Designing a minibinder against a nucleotidyl transferase domain

Target: MLTLPKLRRKEYREHLYKFVHRVLEREDIVGILLFGSVAKGLEKPFPESDIDVLVVARNLPENIYRRRMENLKYKEGAESVEDIWLTPKELLEGIEGGWGVILDAVADGIIIYDKEGLLKKAKTLVLKKFKRIGKIWVLKQ

Starting binder: MKVITIFMPLSNKNYKNPELNPKATLEEKGGGYRLKIQLKKSDDTEKELTEILKKADFTDEEIYELIEEIMKELSQ

Here is the predicted structure of the unmutated complex.
């Protein structure tokens, strides 16, 4: 189910929507999540903030440089987007490994696309197993 | 006795010597670090925890917030 947030600033909204629609032309997308300052409504005037997007896809090169190079095309005309691409396995490993960016994104982010509830389950897992004290993530007892 | 696991920010790079406190273990996973601290409720627990967190390069604000919540949980 696709849910596009109404961002308060038109230019960020236009970049986000263009990026998301192009990404979803792939058949292997299982999740798209908006996070960071734009998701929180704390962004600076365009173009000073990034639009942070997490994309979960099944078929990605293992090499991070190649992954970034191949995915640049999705940012054509949406250059304010800063994208992180993970497989479902890498998402779970990032959660278990305590990657602050992943924990923050999954806990606070806005779900745009969530095939089979992957991102909803990831958020439930984060909030069940961890708590945040200030900016620091701690395992629950 | 409880084991508290704190996920360290990547910017905390000064805690590299696990021998500094036998109750604390630094575990690397996925490019990040976990600080595991064995705690037993005692009159010295808050002081010991504060010293461990200072040596692990947490800020005073982070330490204050962590201590408040951890000591509260130890009292339950």

The target is a polymerase nucleotidyl transferase domain-containing protein from the TACK group, possibly just one domain of it. The site spans target G97 and G100 in helices; F130, K131, I133 and I136 through L139 in strands; and G98, W99, K135 and Q141 in loops.

All structures and effects here come from computer prediction, with nothing measured. The 76-residue starting binder has no reliably modelled position on the target. It is the first running best, and each candidate makes its changes to the running best of the moment.

1. Q: What do V3I in strand 1, K29N in strand 2 and E73D in helix 2 do? A: They are predicted to boost binding, and all are carried forward. The binder now takes up a defined position. I3 makes a backbone hydrogen bond to target Q141, N29 hydrogen-bonds to the backbone of target G97, and D73 forms a salt bridge with target K131. Asparagine's amide suits a glycine, which offers only backbone, but no single change can take the credit.

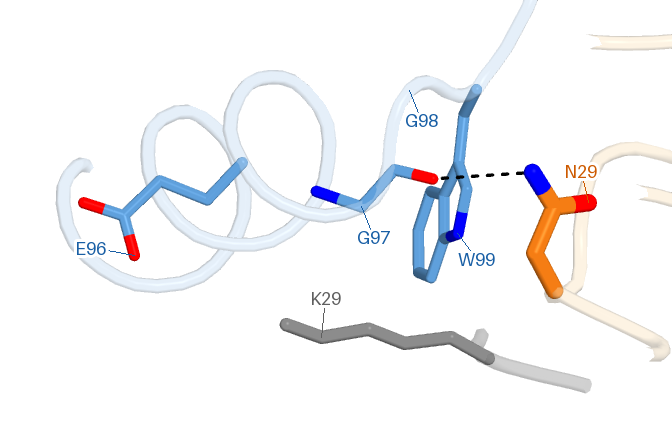
K29N near target E96, G97, G98 and W99, with the old side chain gray, the new one orange and target residues blue. In every panel, a dashed line is a polar contact in that particular model; only those that persist from model to model count as bonds in the text.

2. Q: What follows from F7Y and M8A, both in strand 1? A: A predicted gain makes this the running best. Like the phenylalanine, Y7 lies against target G97, G98, F130 and W137 and shares a backbone hydrogen bond with W137, though it gives up contact with L139. A8 grazes target I136, where M8 had no lasting contact. Binder N29 adds a hydrogen bond to the backbone of target G98, which may contribute to the gain.

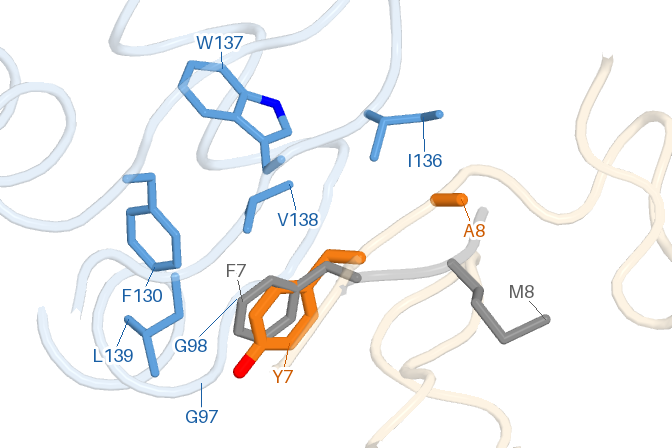
F7Y and M8A with target G97, G98, F130 and I136 through L139.

3. Q: How do I3T, the loop change K41V and E69A in helix 2 fare? A: This candidate is expected to be a much weaker binder and is dropped. The model can no longer place it reliably. I3 had bonded through backbone to target Q141, while K41 had no lasting contact. E69 had rested against target K131 and I133 and formed a salt bridge with K131. Alanine lacks both that reach and that charge, making it a plausible cause.

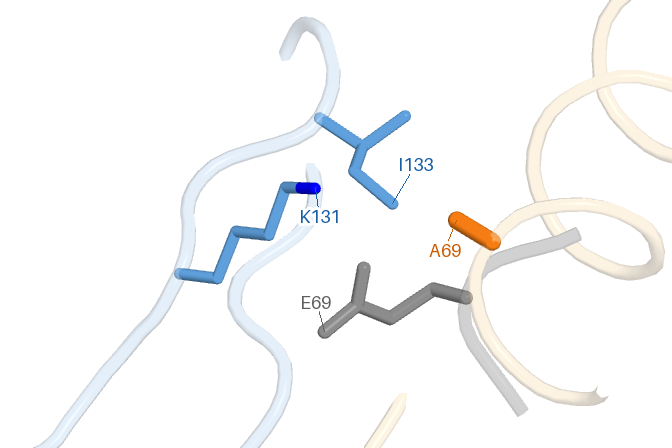
E69A by target K131 and I133, with the candidate overlaid on the earlier pose.

4. Q: What is the effect of the loop changes N12E and P22D? A: Predicted binding is about the same, so the running best stands. Neither position holds a contact with the target before or after, and the added negative charges apparently find nothing to attract or repel.

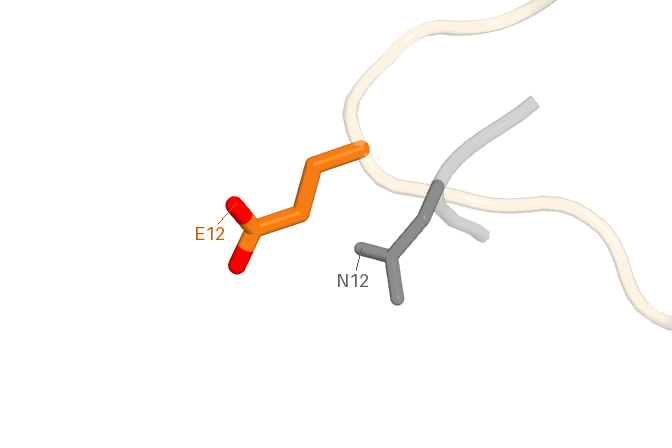
N12E, with no target residue near enough to draw.

5. Q: What happens with T25I in strand 2 and E65K in helix 2? A: The pair is predicted to destabilize the complex greatly and is discarded. No dependable pose remains. T25 had no regular partner on the target, whereas E65 lay against target I133. Reversing a charge near a lysine-rich stretch of target could hurt, but so could a change to the binder's own strand.

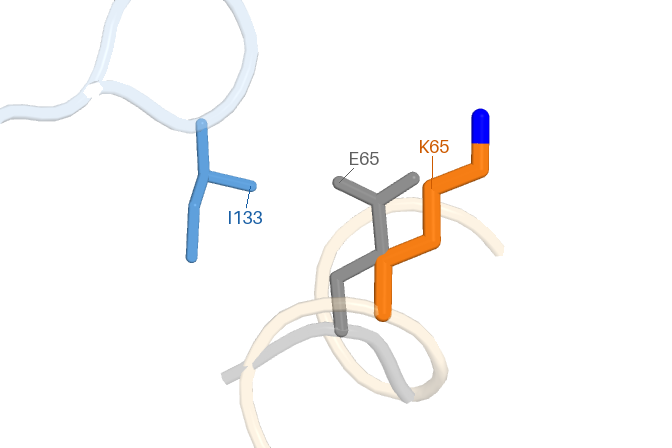
E65K by target I133, with the candidate overlaid on the earlier pose.

6. Q: What comes of I3T and E65K together with the loop change K40V? A: The result is a large predicted loss, and the running best stays. T3 keeps the backbone bond to target Q141 and position 40 remains out of contact, but K65 leaves target I133 and the binder shifts. Binder Y7 loses target G97, and N29 loses its bonds to G97 and G98. Binder E27 and N29 now touch target W99, and binder R34 bonds to the G98 backbone, evidently without making up the difference.

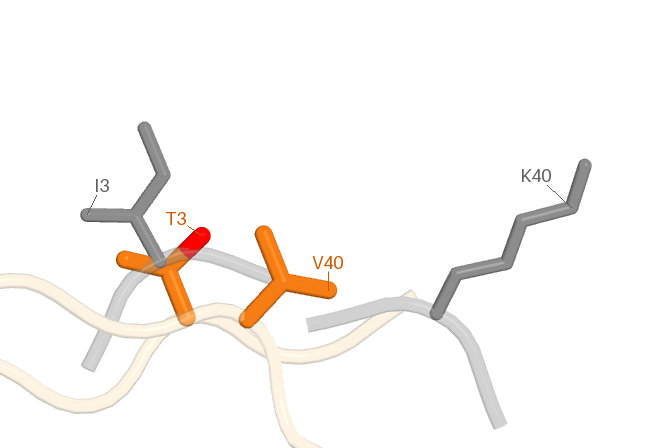
I3T and K40V, with no target residue near enough to draw.

7. Q: How does E65K do alongside the loop change D57G? A: Little difference in binding is predicted, and neither change is kept. Position 57 stays clear of the target. K65 lies against target I133 as the glutamate did, probably through the hydrocarbon stem both possess. Lysine can therefore be tolerated here, and charge reversal alone does not explain candidates 5 and 6.

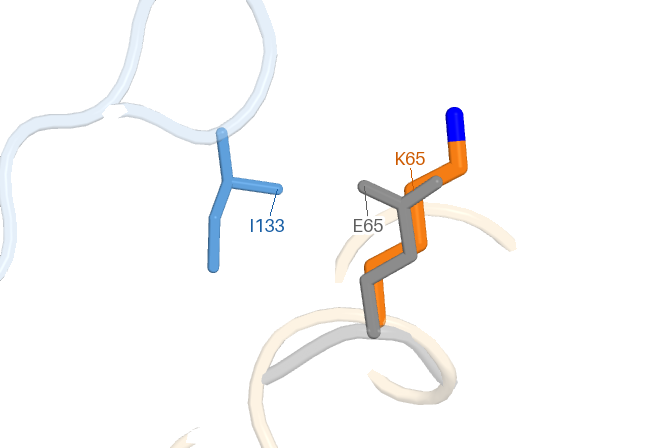
E65K beside target I133.

8. Q: What do the loop changes P18G, P22D and D57G bring? A: They are predicted to stabilize the complex, and all enter the running best. None of these positions has a lasting target contact before or after, so contacts do not explain the gain. Removing prolines and adding glycines may let the loops relax. Only P18G is newly tried, but it is never tested alone.

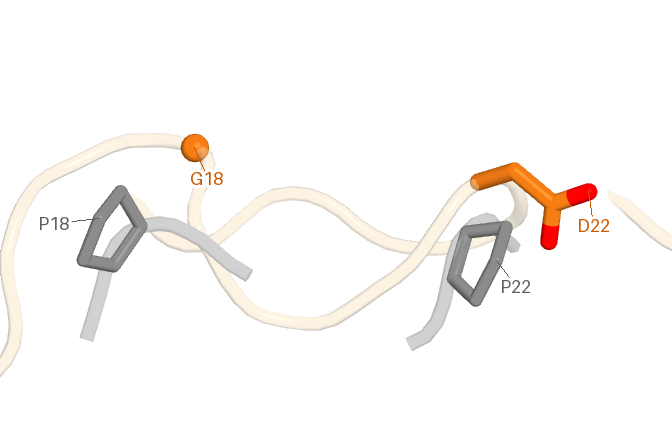
P18G and P22D, with no target residue near enough to draw.

9. Q: Where do E62N and E65K, both in helix 2, lead? A: They are predicted to diminish binding and are left behind. E62 rested against target I136, which the shorter asparagine only brushes. K65 still meets target I133, and binder D73 regains a salt bridge with target K131 that had lapsed in the running best. Since E65K was tolerated in candidate 7, suspicion leans toward position 62.

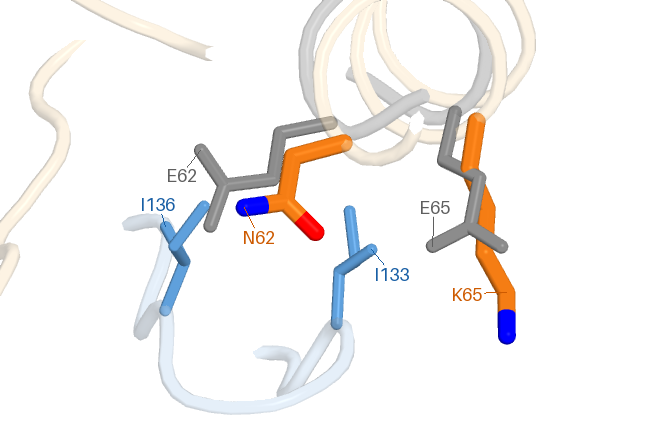
E62N and E65K with target I133 and I136.

10. Q: What about I4A in strand 1, with E65Q and D73E in helix 2? A: A weaker binder is expected, so the running best holds. Position 4 skims target Q141 either way, but Q65 loses target I133. E73 lies against target K131 and V138, where D73 only grazed Q141. The binder shifts: its A8, K41 and L66 gain contacts with target I136, Q141 and I133, respectively. The hydrogen bonds from binder I3 to Q141 and from N29 to the target glycines disappear, which may outweigh those additions.

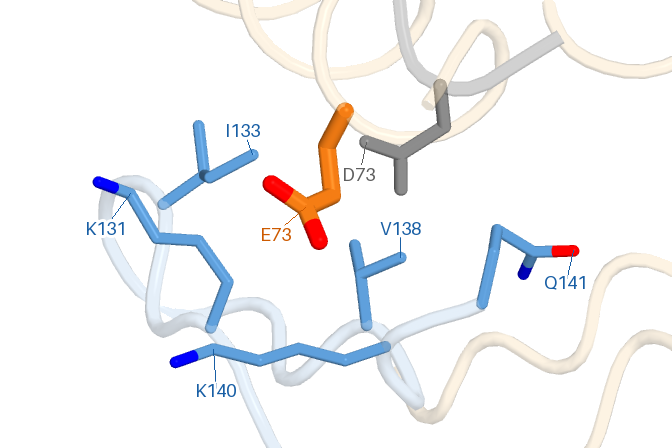
D73E with target K131, I133, V138, K140 and Q141.

11. Q: How does the binder respond to I4T, the loop change P9D and E62V? A: Predicted binding falls sharply, and the changes are dropped. The binder's position becomes uncertain. Previously I4 skimmed target Q141, P9 lay against target K135 and E62 against target I136. Aspartate gives up proline's rigid ring, and valine is short and poorly suited to a helix; either could contribute.

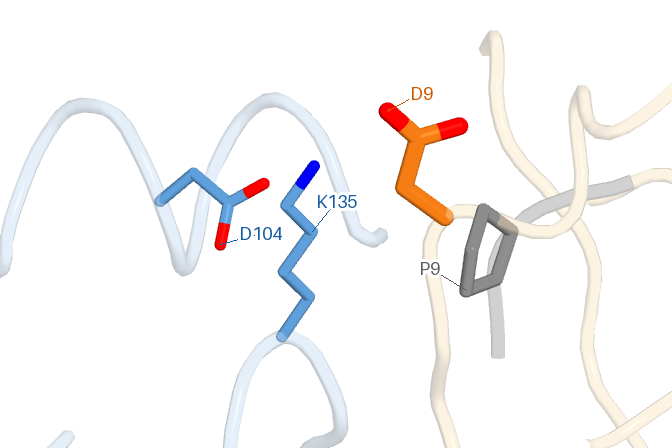
P9D near target D104 and K135.

12. Q: What results from I3T with E65L? A: This candidate is expected to be a stronger binder and becomes the running best. T3 only brushes target Q141, without the backbone bond of I3. L65 keeps the contact with target I133, and binder D73 again forms a salt bridge with target K131. Leucine favors helices and offers isoleucine a nonpolar partner, a reasonable explanation though not an isolated one. I3T, also present in two heavy predicted losses, is evidently acceptable in this setting.

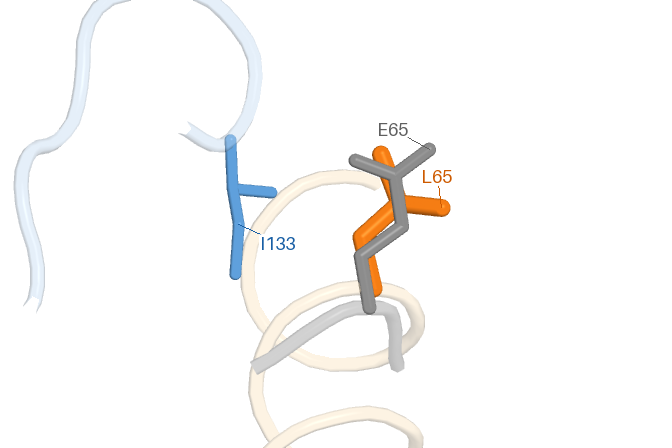
E65L beside target I133.

13. Q: What do the loop changes N12E and Y15R do? A: The complex is predicted to be about as stable as before, and neither is adopted. Both positions lack a lasting target contact with either side chain, which probably explains why such different chemistry is tolerated.

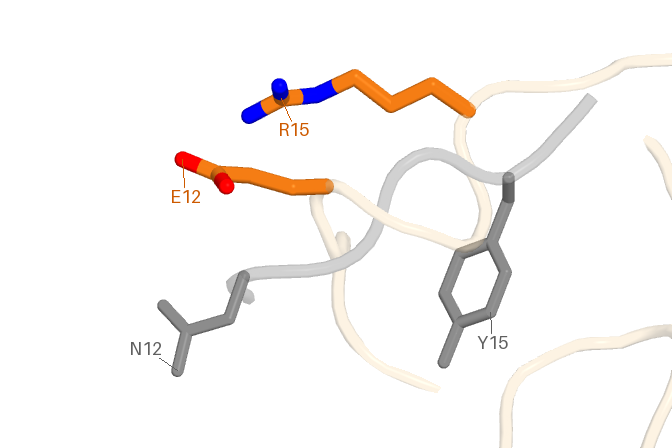
N12E and Y15R, with the old binder overlaid on the new pose and no target residue near enough to draw.

14. Q: What follows from the loop change G30M, with E62I and L66Q in helix 2? A: They are predicted to diminish binding severely and are not kept. No trustworthy placement emerges. G30 had grazed target W99 and G100, where methionine may be too bulky. E62 and L66 both lay against target I136, so its helix partners change together, with a polar amide replacing leucine's nonpolar tip.

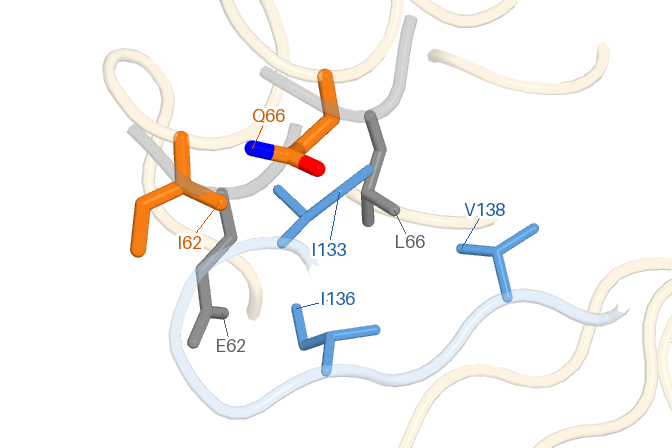
L66Q and E62I by target I133, I136 and V138, with the candidate overlaid on the earlier pose.

15. Q: How do P9D, L66Y and E69D fare? A: A steep predicted loss leaves the running best in place. The binder shifts, and D9 trades target K135 for G100 and V101, close to the like charge of target D104. Y66 keeps target I136, adds I133 and G134, and bonds to the K135 backbone. D69 retains target I133 and the K131 salt bridge. Binder I6 and R34 gain target I136 and W99, but N29 loses its glycine bonds, and E62 swaps I136 for a salt bridge with K135. Repulsion and displacement may outweigh the new contacts.

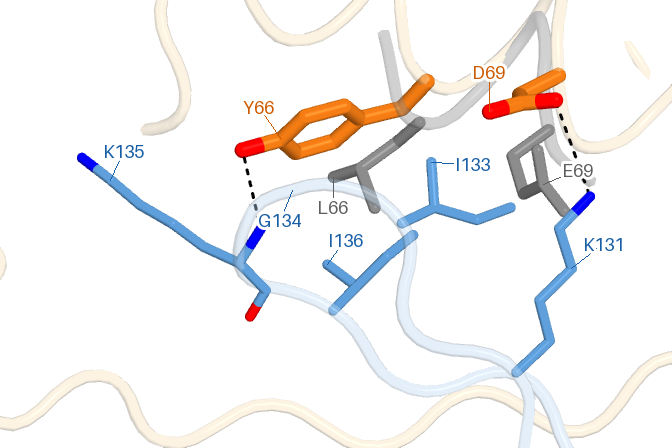
L66Y and E69D with target K131 and I133 through I136, with the old binder overlaid on the new pose.

16. Q: What is the effect of N12E combined with E62N? A: The pair is predicted to destabilize the complex and is set aside. E12 now touches target K135, while binder P9 loses that contact. N62 still lies against target I136. N12E appeared in two neutral candidates and E62N in another predicted loss, which points toward position 62, although its contact survives here.

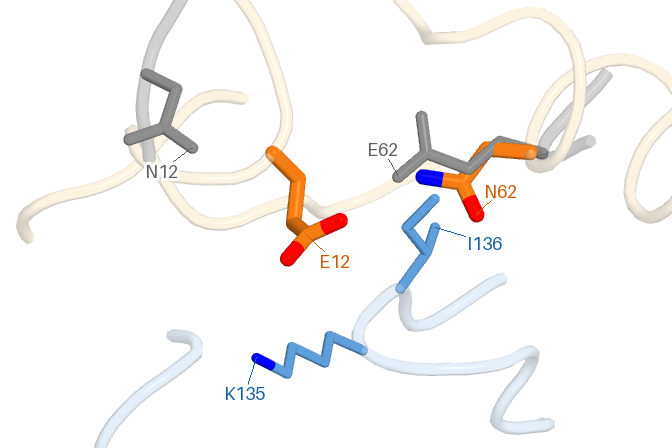
E62N and N12E with target K135 and I136.

17. Q: What happens with N29I and E62L? A: A far weaker binder is expected, and the running best is unchanged. Isoleucine's side chain cannot make the hydrogen bonds that N29 made to the backbone of target G97 and G98, and it merely grazes them and W99. L62 keeps the contact with target I136. The lost bonds are the most visible explanation, but E62L may share the blame.

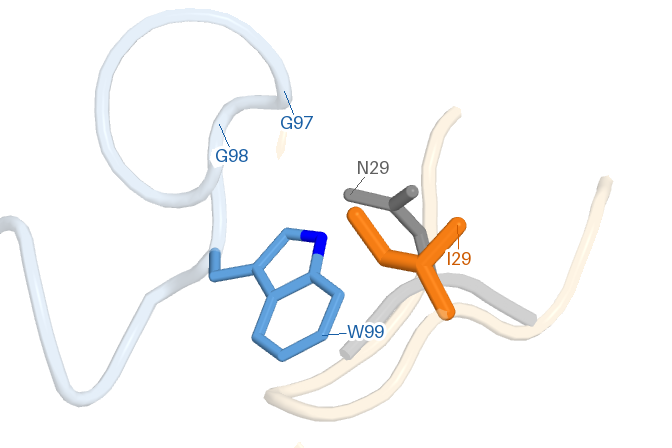
N29I near target G97, G98 and W99.

Candidate 12 is the best overall, with a confidently modelled interface and a large predicted gain over the start. It carries V3T, F7Y, M8A, P18G, P22D, K29N, D57G, E65L and E73D.

Final binder: MKTITIYAPLSNKNYKNGELNDKATLEENGGGYRLKIQLKKSDDTEKELTEILKKAGFTDEEIYLLIEEIMKDLSQ

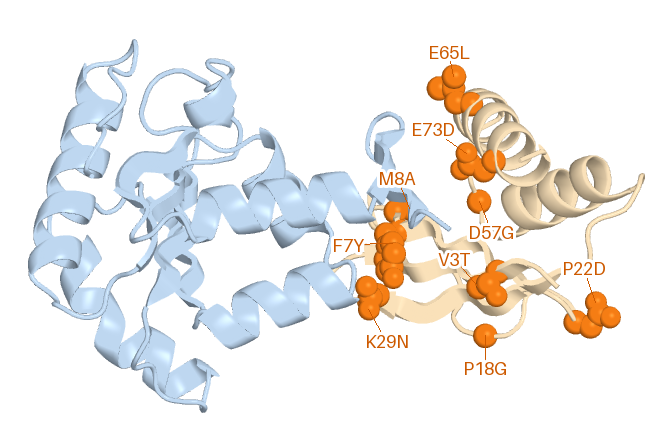
The whole final complex, with the target pale blue, the binder pale orange and side chains that differ from the start as orange spheres.

The predictions favor a binder strand that pairs with the target's strand, through backbone bonds from T5 to target L139 and Y7 to target W137, with I6 against target V138. Position 7 suits an aromatic ring lying across target G97, G98, F130 and W137. Position 29 suits a small amide that bonds to the glycine backbone, and proline at 9 sits well against target K135.

Along helix 2, the favored arrangement covers target I133 with L65, and target I136 with E62, L66 and the nearby loop residue F58. Acidic side chains at 69 and 73 pair with target K131. Nonpolar replacements are not automatically an advantage: every candidate that replaces E62, whether with asparagine, valine, isoleucine or leucine, brings a predicted loss.

The predictions also argue against aspartate at 9, isoleucine at 29, glutamine or tyrosine at 66, shortening E69, and shifts that pull N29 off the target glycines. Each caution comes from changes made in combination, so the individual preferences remain inferences.